Biochemist: The site on this Clostridium DUF3791 domain-containing protein is mostly helical, with greasy side chains lying among acidic and basic ones. How does a nanobody cover the grease without stranding a charge? Here are the sequences, numbered sequentially rather than by an antibody scheme.

Target: MCIEDNIIQLQVIMSSYLITRWRITPKTFIEKDEKYNILRYIRLCYEPFHLTGEEGIAEDIEEFIRERGGDI

Starting nanobody: QVQLQESGGGLVQAGGSLRLSCAASGRTFSIYLMGWFRQAPGKEREFVAAVRRIKNTAYYADSVKGRFTISRDNAKNTVFLQMNSLKPEDTAVYYCAGVIFSDDGNPPPPTIYWGKGTQVTVSS

A model of the two together, with the target as the first chain:
């Protein structure tokens, strides 16, 4: 399994986790991703993120969004 | 348009210490995650450490846990890597990296920026 497959797997895992954590729909998650580039951020941070649990990654992403002026 | 400049590399004997610095400069930007990667000759670049902007939460590769400490000074957009108990296996070019937004209007996607690298050589 190549590094690209591992990145995509983490993106999928975190999408599902965030949808549940934020109590939103998949459609709303897509809208947030289009605005904040959440999946791109996960890709850029793959190396530190894959060493951390989903909760730690989610907290990082929430701070990332808040620093850009967004709400969960 | 954002530049990362590493410093602090050099030659040190095994068991010794070095402190790397990386300063970000350029137009208005926000740096969310800063860190270090390294590449030894003939090997792929590998992750070393990273630190978040707001919480002082740090991430470390297993090979450096307990020996290396990453920190940052947000006012100066500078990240530091304190490397203790150095081993010959730590010999590599160390690259600073940052996940950066510019403040150019419409929120652009984040981008990873790389420094040019600084050599660390650990002699036995």
């Amino acid at each position: 399994m190549c590094i690209e497959d591992n990145i995509i797997q983490l993106q999928v895992i975190m999408s599902s986790y965030l949808i549940t954590r934020w109590r939103i729909t998949p459609k709303t998650f897509i809208e947030k991703d289009e605005k904040y580039n959440i999946l791109r951020y996960i890709r850029l941070c793959y190396e530190p993120f894959h060493l951390t649990g989903e909760e730690g990654i989610a907290e990082d992403i929430e701070e990332f969004i808040r620093e850009r002026g967004g709400d969960i | 348009q954002v530049q990362l400049q590493e410093s602090g590399g050099g030659l040190v004997q095994a068991g010794g210490s070095l402190r790397l610095s990386c300063a970000a400069s350029g137009r208005t930007f926000s740096i969310y995650l800063m860190g270090w990667f390294r590449q030894a000759p003939g090997k792929e670049r590998e992750f070393v450490a990273a630190v978040r902007r707001i919480k002082n939460t740090a991430y470390y590769a297993d090979s450096v846990k307990g020996r290396f400490t990453i920190s940052r000074d947000n006012a100066k957009n500078t990240v530091f890597l304190q490397m203790n108990s150095l081993k010959p296996e730590d010999t590599a070019v160390y690259y600073c990296a940052g996940v950066i937004f510019s403040d150019d209007g419409n929120p652009p996607p984040p981008t990873i920026y790389w420094g040019k690298g600084t050599q660390v050589t650990v002699s036995s």

Structural biologist: The structures and binding effects are all computed, not measured, and may be mistaken. At the start, the nanobody's CDR3 loop lies against the target's Tyr41, Leu44 and Phe64, while CDR2 faces its acidic Asp60, Glu63 and Glu67. Each variant is compared with the running best, initially this design.

Biochemist: What about alanine 50 to valine with proline 109 to alanine?

Structural biologist: The pair is expected to hurt. Position 50, in CDR2, still meets the target's Pro48, and 109, in CDR3, still only grazes its Asn37 and Arg40. The binder's Tyr59 loses a hydrogen bond to target Asp60, but neither mutation can be singled out.

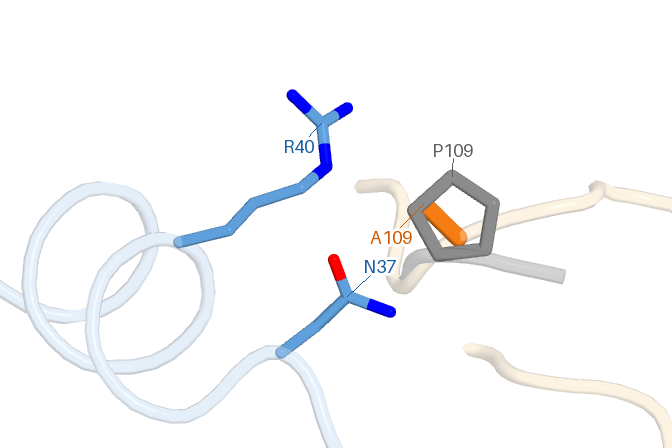
Proline 109 to alanine near target Asn37 and Arg40, with the old side chain gray, the new one orange and target residues blue. Dashes in these pictures mark polar contacts in a single prediction; the text counts only contacts that most of the models share.

Biochemist: And tyrosine 32 to lysine with threonine 111 to tryptophan?

Structural biologist: That is a poorer predicted binder. In CDR1, Lys32 keeps tyrosine's contact with target Phe64 and forms a salt bridge to Glu67, while the binder's Arg53 loses its own, so one bridge may merely replace another. Trp111 in CDR3 leans on target Arg40, which threonine only brushed.

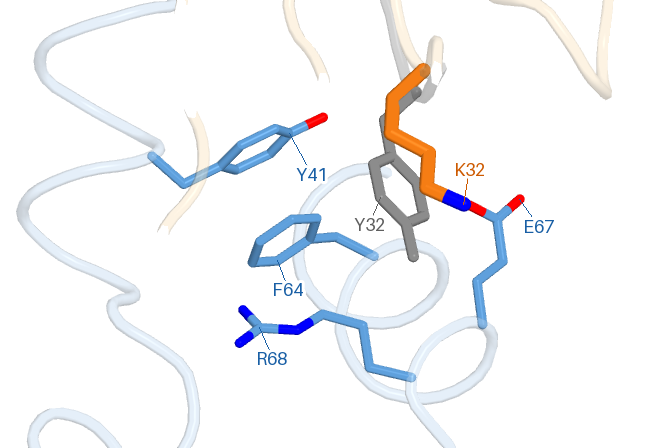
Tyrosine 32 to lysine, with target Tyr41, Phe64, Glu67 and Arg68.

Biochemist: Alanine 50 to phenylalanine, plus proline 109 to lysine?

Structural biologist: Less likely to bind, by the model. Phe50 retains the contact with target Pro48, and Lys109 lies against target Arg40, bringing like charges together. The backbone of binder Pro108 gains a hydrogen bond to target Asn37, but binder Val99 leaves target Leu44. Either mutation could be responsible.

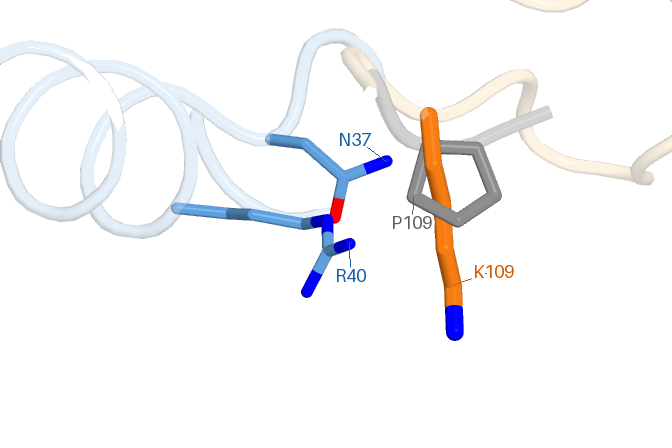
Proline 109 to lysine beside target Asn37 and Arg40.

Biochemist: What does arginine 53 to lysine do in CDR2?

Structural biologist: Predicted binding is about the same. Lysine preserves the salt bridge to target Glu67, though with less close contact. Binder Lys55 gains a bridge to target Glu59 and binder Tyr59 loses its bond to Asp60, changes that may offset each other.

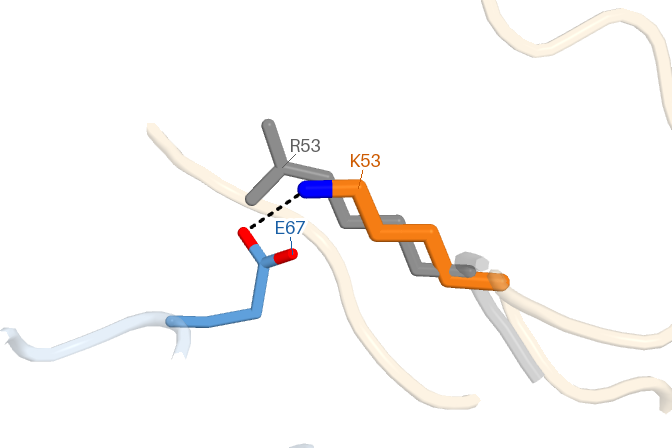
Arginine 53 to lysine, with target Glu67.

Biochemist: Valine 99 to glutamate, in CDR3?

Structural biologist: That is expected to hurt badly. Valine sits against the target's Tyr41 and Leu44, whereas with glutamate the complex cannot be placed reliably. Presumably a carboxylate gives up too much hydration on entering that nonpolar patch.

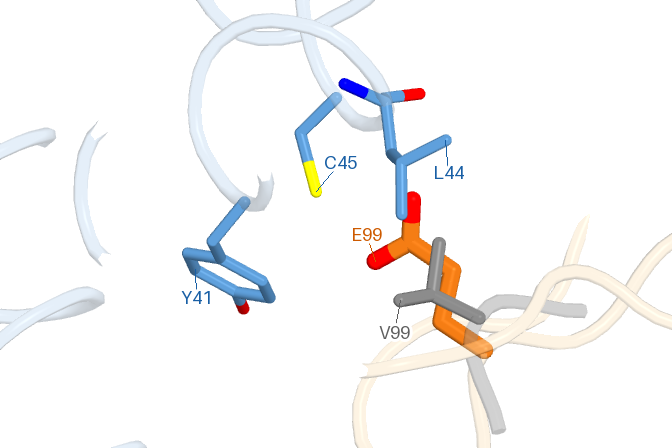
Valine 99 to glutamate near target Tyr41, Leu44 and Cys45.

Biochemist: How does leucine 33 to methionine fare in CDR1?

Structural biologist: It gives a better predicted binder and becomes the running best. Both side chains touch target Cys45, and binder Pro110 actually loses contact with target Tyr41. Flexible methionine may fit more comfortably, but the contacts don't explain the gain.

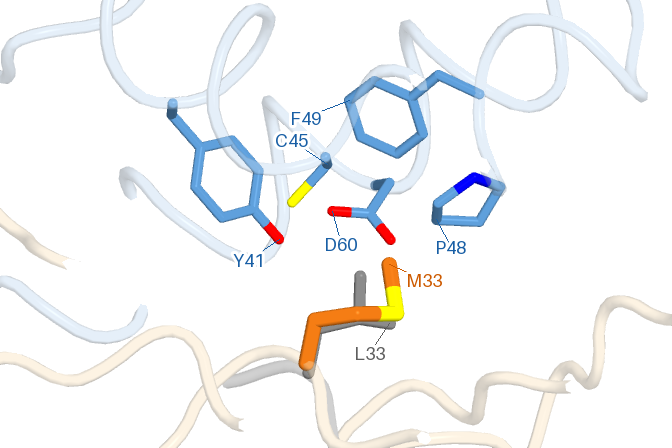
Leucine 33 to methionine among target Tyr41, Cys45, Pro48, Phe49 and Asp60.

Biochemist: With Met33 in place, what about valine 99 to phenylalanine?

Structural biologist: The model makes it less likely to bind. The ring keeps target Leu44 and reaches Cys45 but gives up Tyr41. Binder Ala50 also leaves target Pro48, and binder Arg52 touches target Glu63 without its former salt bridge. I infer that this spot selects for size as well as greasiness.

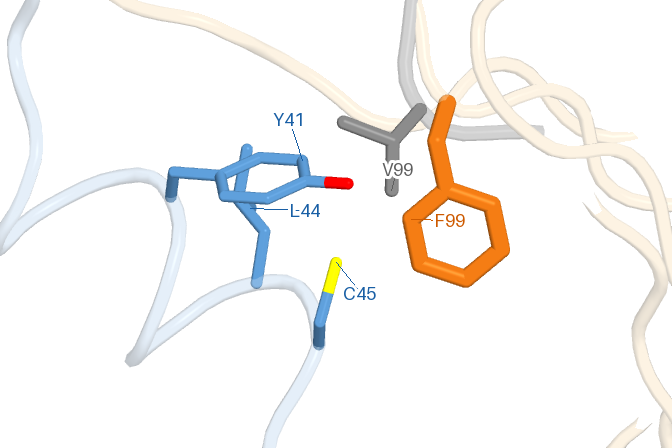
Valine 99 to phenylalanine, with target Tyr41, Leu44 and Cys45.

Biochemist: Tyrosine 32 to threonine together with phenylalanine 101 to valine?

Structural biologist: The expected effect is roughly neutral, so the running best stays. There, Tyr32 touches the target's Tyr41, Phe64, Glu67 and Arg68; threonine keeps Tyr41 and hydrogen-bonds to Glu67. In CDR3, Val101 only skims target Phe64 and Arg68, where phenylalanine rested. Neither ring seems indispensable, though the mutations could compensate for each other.

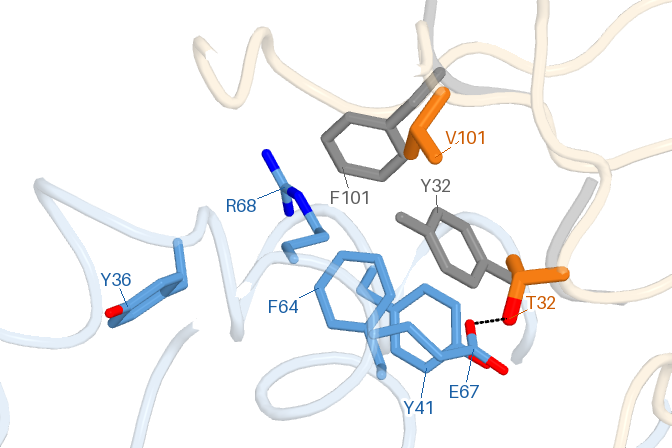
Tyrosine 32 to threonine and phenylalanine 101 to valine, with target Tyr36, Tyr41, Phe64, Glu67 and Arg68.

Biochemist: And tyrosine 32 to lysine by itself?

Structural biologist: It is expected to hurt. Lysine forms a salt bridge to target Glu67 but abandons Tyr41, Phe64 and Arg68. Since threonine was tolerated in its pair, the trouble may be a positive charge amid aromatic rings and near an arginine.

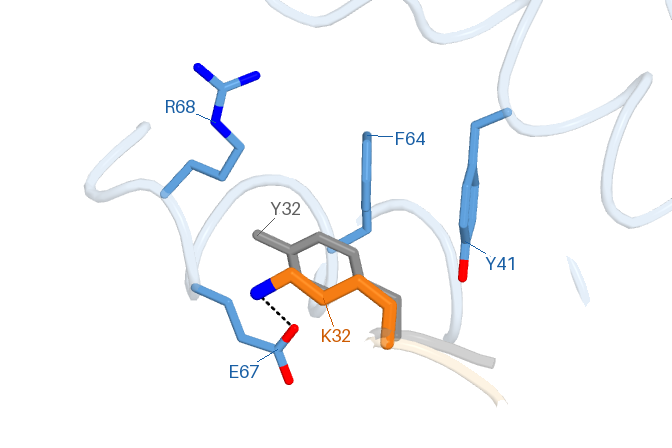
Tyrosine 32 to lysine amid target Tyr41, Phe64, Glu67 and Arg68.

Biochemist: Isoleucine 112 to leucine, in CDR3?

Structural biologist: About as likely to bind, by the model. Isoleucine rests on target Leu44 and leucine scarcely reaches it, so that contact apparently tolerates some loosening.

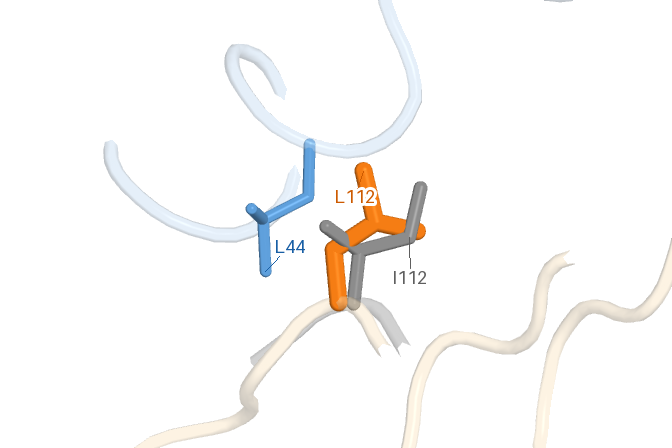
Isoleucine 112 to leucine beside target Leu44.

Biochemist: What happens with isoleucine 54 to arginine, in CDR2?

Structural biologist: Predicted binding hardly moves, and the mutation is set aside. Isoleucine's contact with target Glu67 becomes a salt bridge. The charges are complementary, but the attraction may only repay the cost of shedding water.

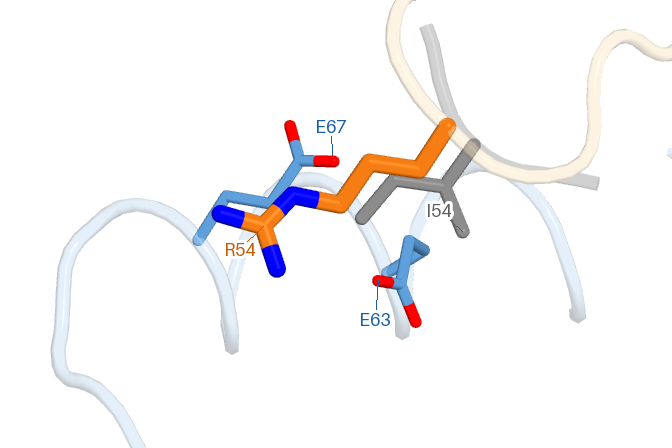
Isoleucine 54 to arginine near target Glu63 and Glu67.

Biochemist: Threonine 111 to arginine with isoleucine 112 to phenylalanine?

Structural biologist: Together they make a poorer predicted binder. Arg111 puts positive charge near target Arg40, while Phe112 maintains contact with Leu44. Binder Met33 gains target Pro48, but the binder's Arg52, Phe101 and Pro110 lose the Glu63 bridge, Phe64 contact and Arg40 contact, respectively. Repulsion is plausible, although the bulkier ring could contribute.

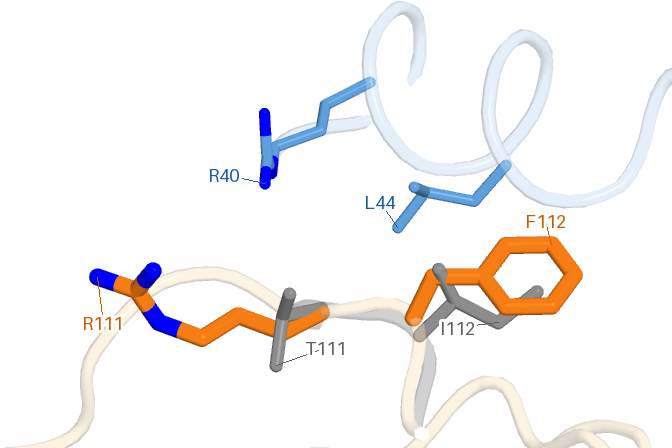
Threonine 111 to arginine and isoleucine 112 to phenylalanine, with target Arg40 and Leu44.

Biochemist: And isoleucine 54 to lysine?

Structural biologist: It is expected neither to help nor to hurt. Lysine lies against target Glu67 as isoleucine did, without a salt bridge. Binder Arg52 adds a hydrogen bond to target Tyr41 and contact with Glu63, to no evident benefit.

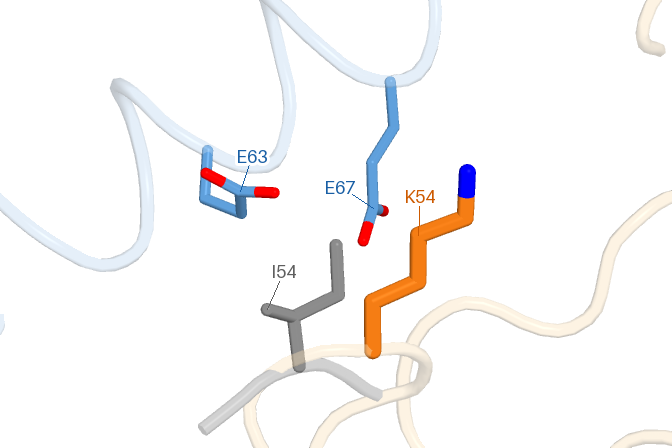
Isoleucine 54 to lysine, with target Glu63 and Glu67.

Biochemist: What about arginine 53 to tyrosine?

Structural biologist: This variant is a comparable predicted binder. The bridge to target Glu67 goes, and tyrosine finds no lasting partner. Binder Arg52 switches its bridge from Glu63 to Glu67, perhaps covering the loss, while binder Phe101 and Pro110 slip away from target Phe64 and Arg40.

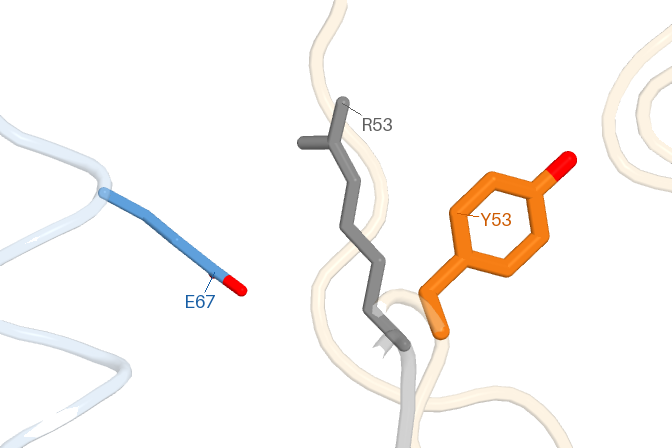
Arginine 53 to tyrosine near target Glu67.

Biochemist: Proline 110 to leucine, in CDR3?

Structural biologist: More likely to bind, by the model, so Leu110 joins Met33 in the running best. Proline touched the target's Asn37, Arg40 and Leu44. Leucine keeps Leu44 and the backbone hydrogen bond to Arg40, and extends to Tyr41 and Phe64. Covering that hydrophobic cluster probably outweighs binder Phe101 leaving Phe64 and binder Arg52 losing its Glu63 bridge.

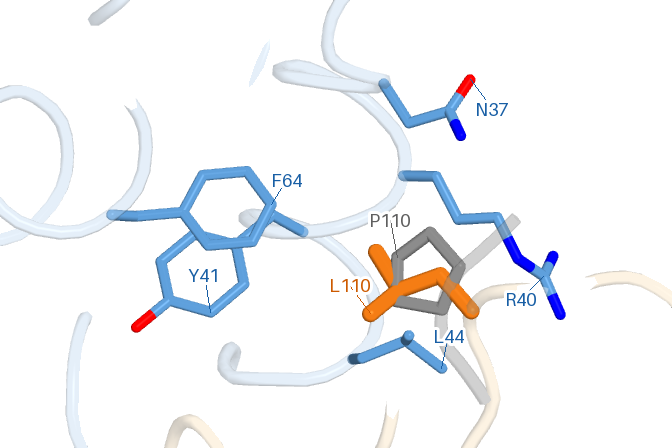
Proline 110 to leucine among target Asn37, Arg40, Tyr41, Leu44 and Phe64.

Biochemist: On that background, isoleucine 54 to arginine with isoleucine 112 to methionine?

Structural biologist: The combination is expected to help, and both are kept. Arg54 lies against target Glu67 and Met112 against Leu44, as the isoleucines did, while binder Pro108 gains contact with target Arg40. Arg54 alone was neutral, but that was without Leu110, so neither mutation can take sole credit.

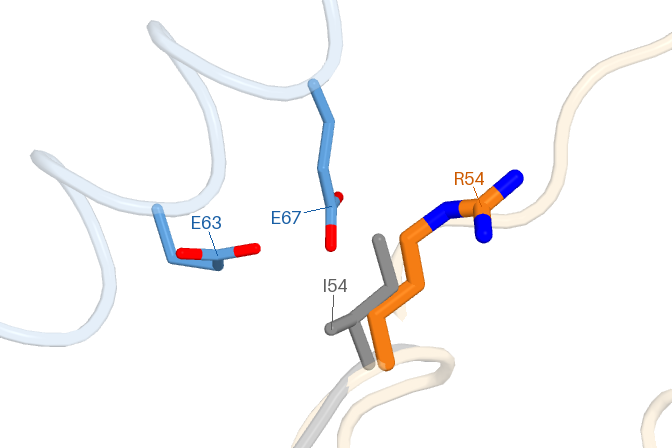
Isoleucine 54 to arginine beside target Glu63 and Glu67.

Biochemist: Which design comes out best overall?

Structural biologist: That one, carrying Met33, Arg54, Leu110 and Met112. It is a far better predicted binder than the start, and its interface is modelled with confidence.

Final nanobody: QVQLQESGGGLVQAGGSLRLSCAASGRTFSIYMMGWFRQAPGKEREFVAAVRRRKNTAYYADSVKGRFTISRDNAKNTVFLQMNSLKPEDTAVYYCAGVIFSDDGNPPPLTMYWGKGTQVTVSS

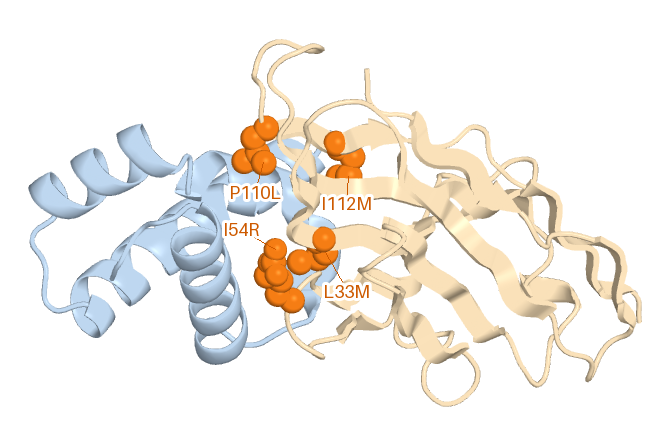
The whole final complex, with the target pale blue, the binder pale orange and side chains that differ from the start as orange spheres.

Biochemist: So what does this target want?

Structural biologist: The predictions favor well-fitted nonpolar side chains over its Tyr41, Leu44, Cys45 and Phe64: on the binder, compact valine at 99, leucine at 110 and methionine at 33. An aliphatic residue suits 112, with methionine favored alongside Arg54. The binder's framework Phe37 and Phe47, with Tyr59, cover the target's Glu47 and Pro48 region, though they were never varied.

Binder Arg52, also unvaried, pairs with the target's acidic Asp60 and Glu67, while 53 and 54 accept charged or uncharged residues, and an added salt bridge alone brings no predicted gain. The predictions argue most strongly against glutamate at binder position 99, and also against phenylalanine there and lysine at 32. More tentatively, since those mutations came in pairs, they disfavor enlarging Ala50 or placing positive charge at 109 or 111, beside the target's Arg40.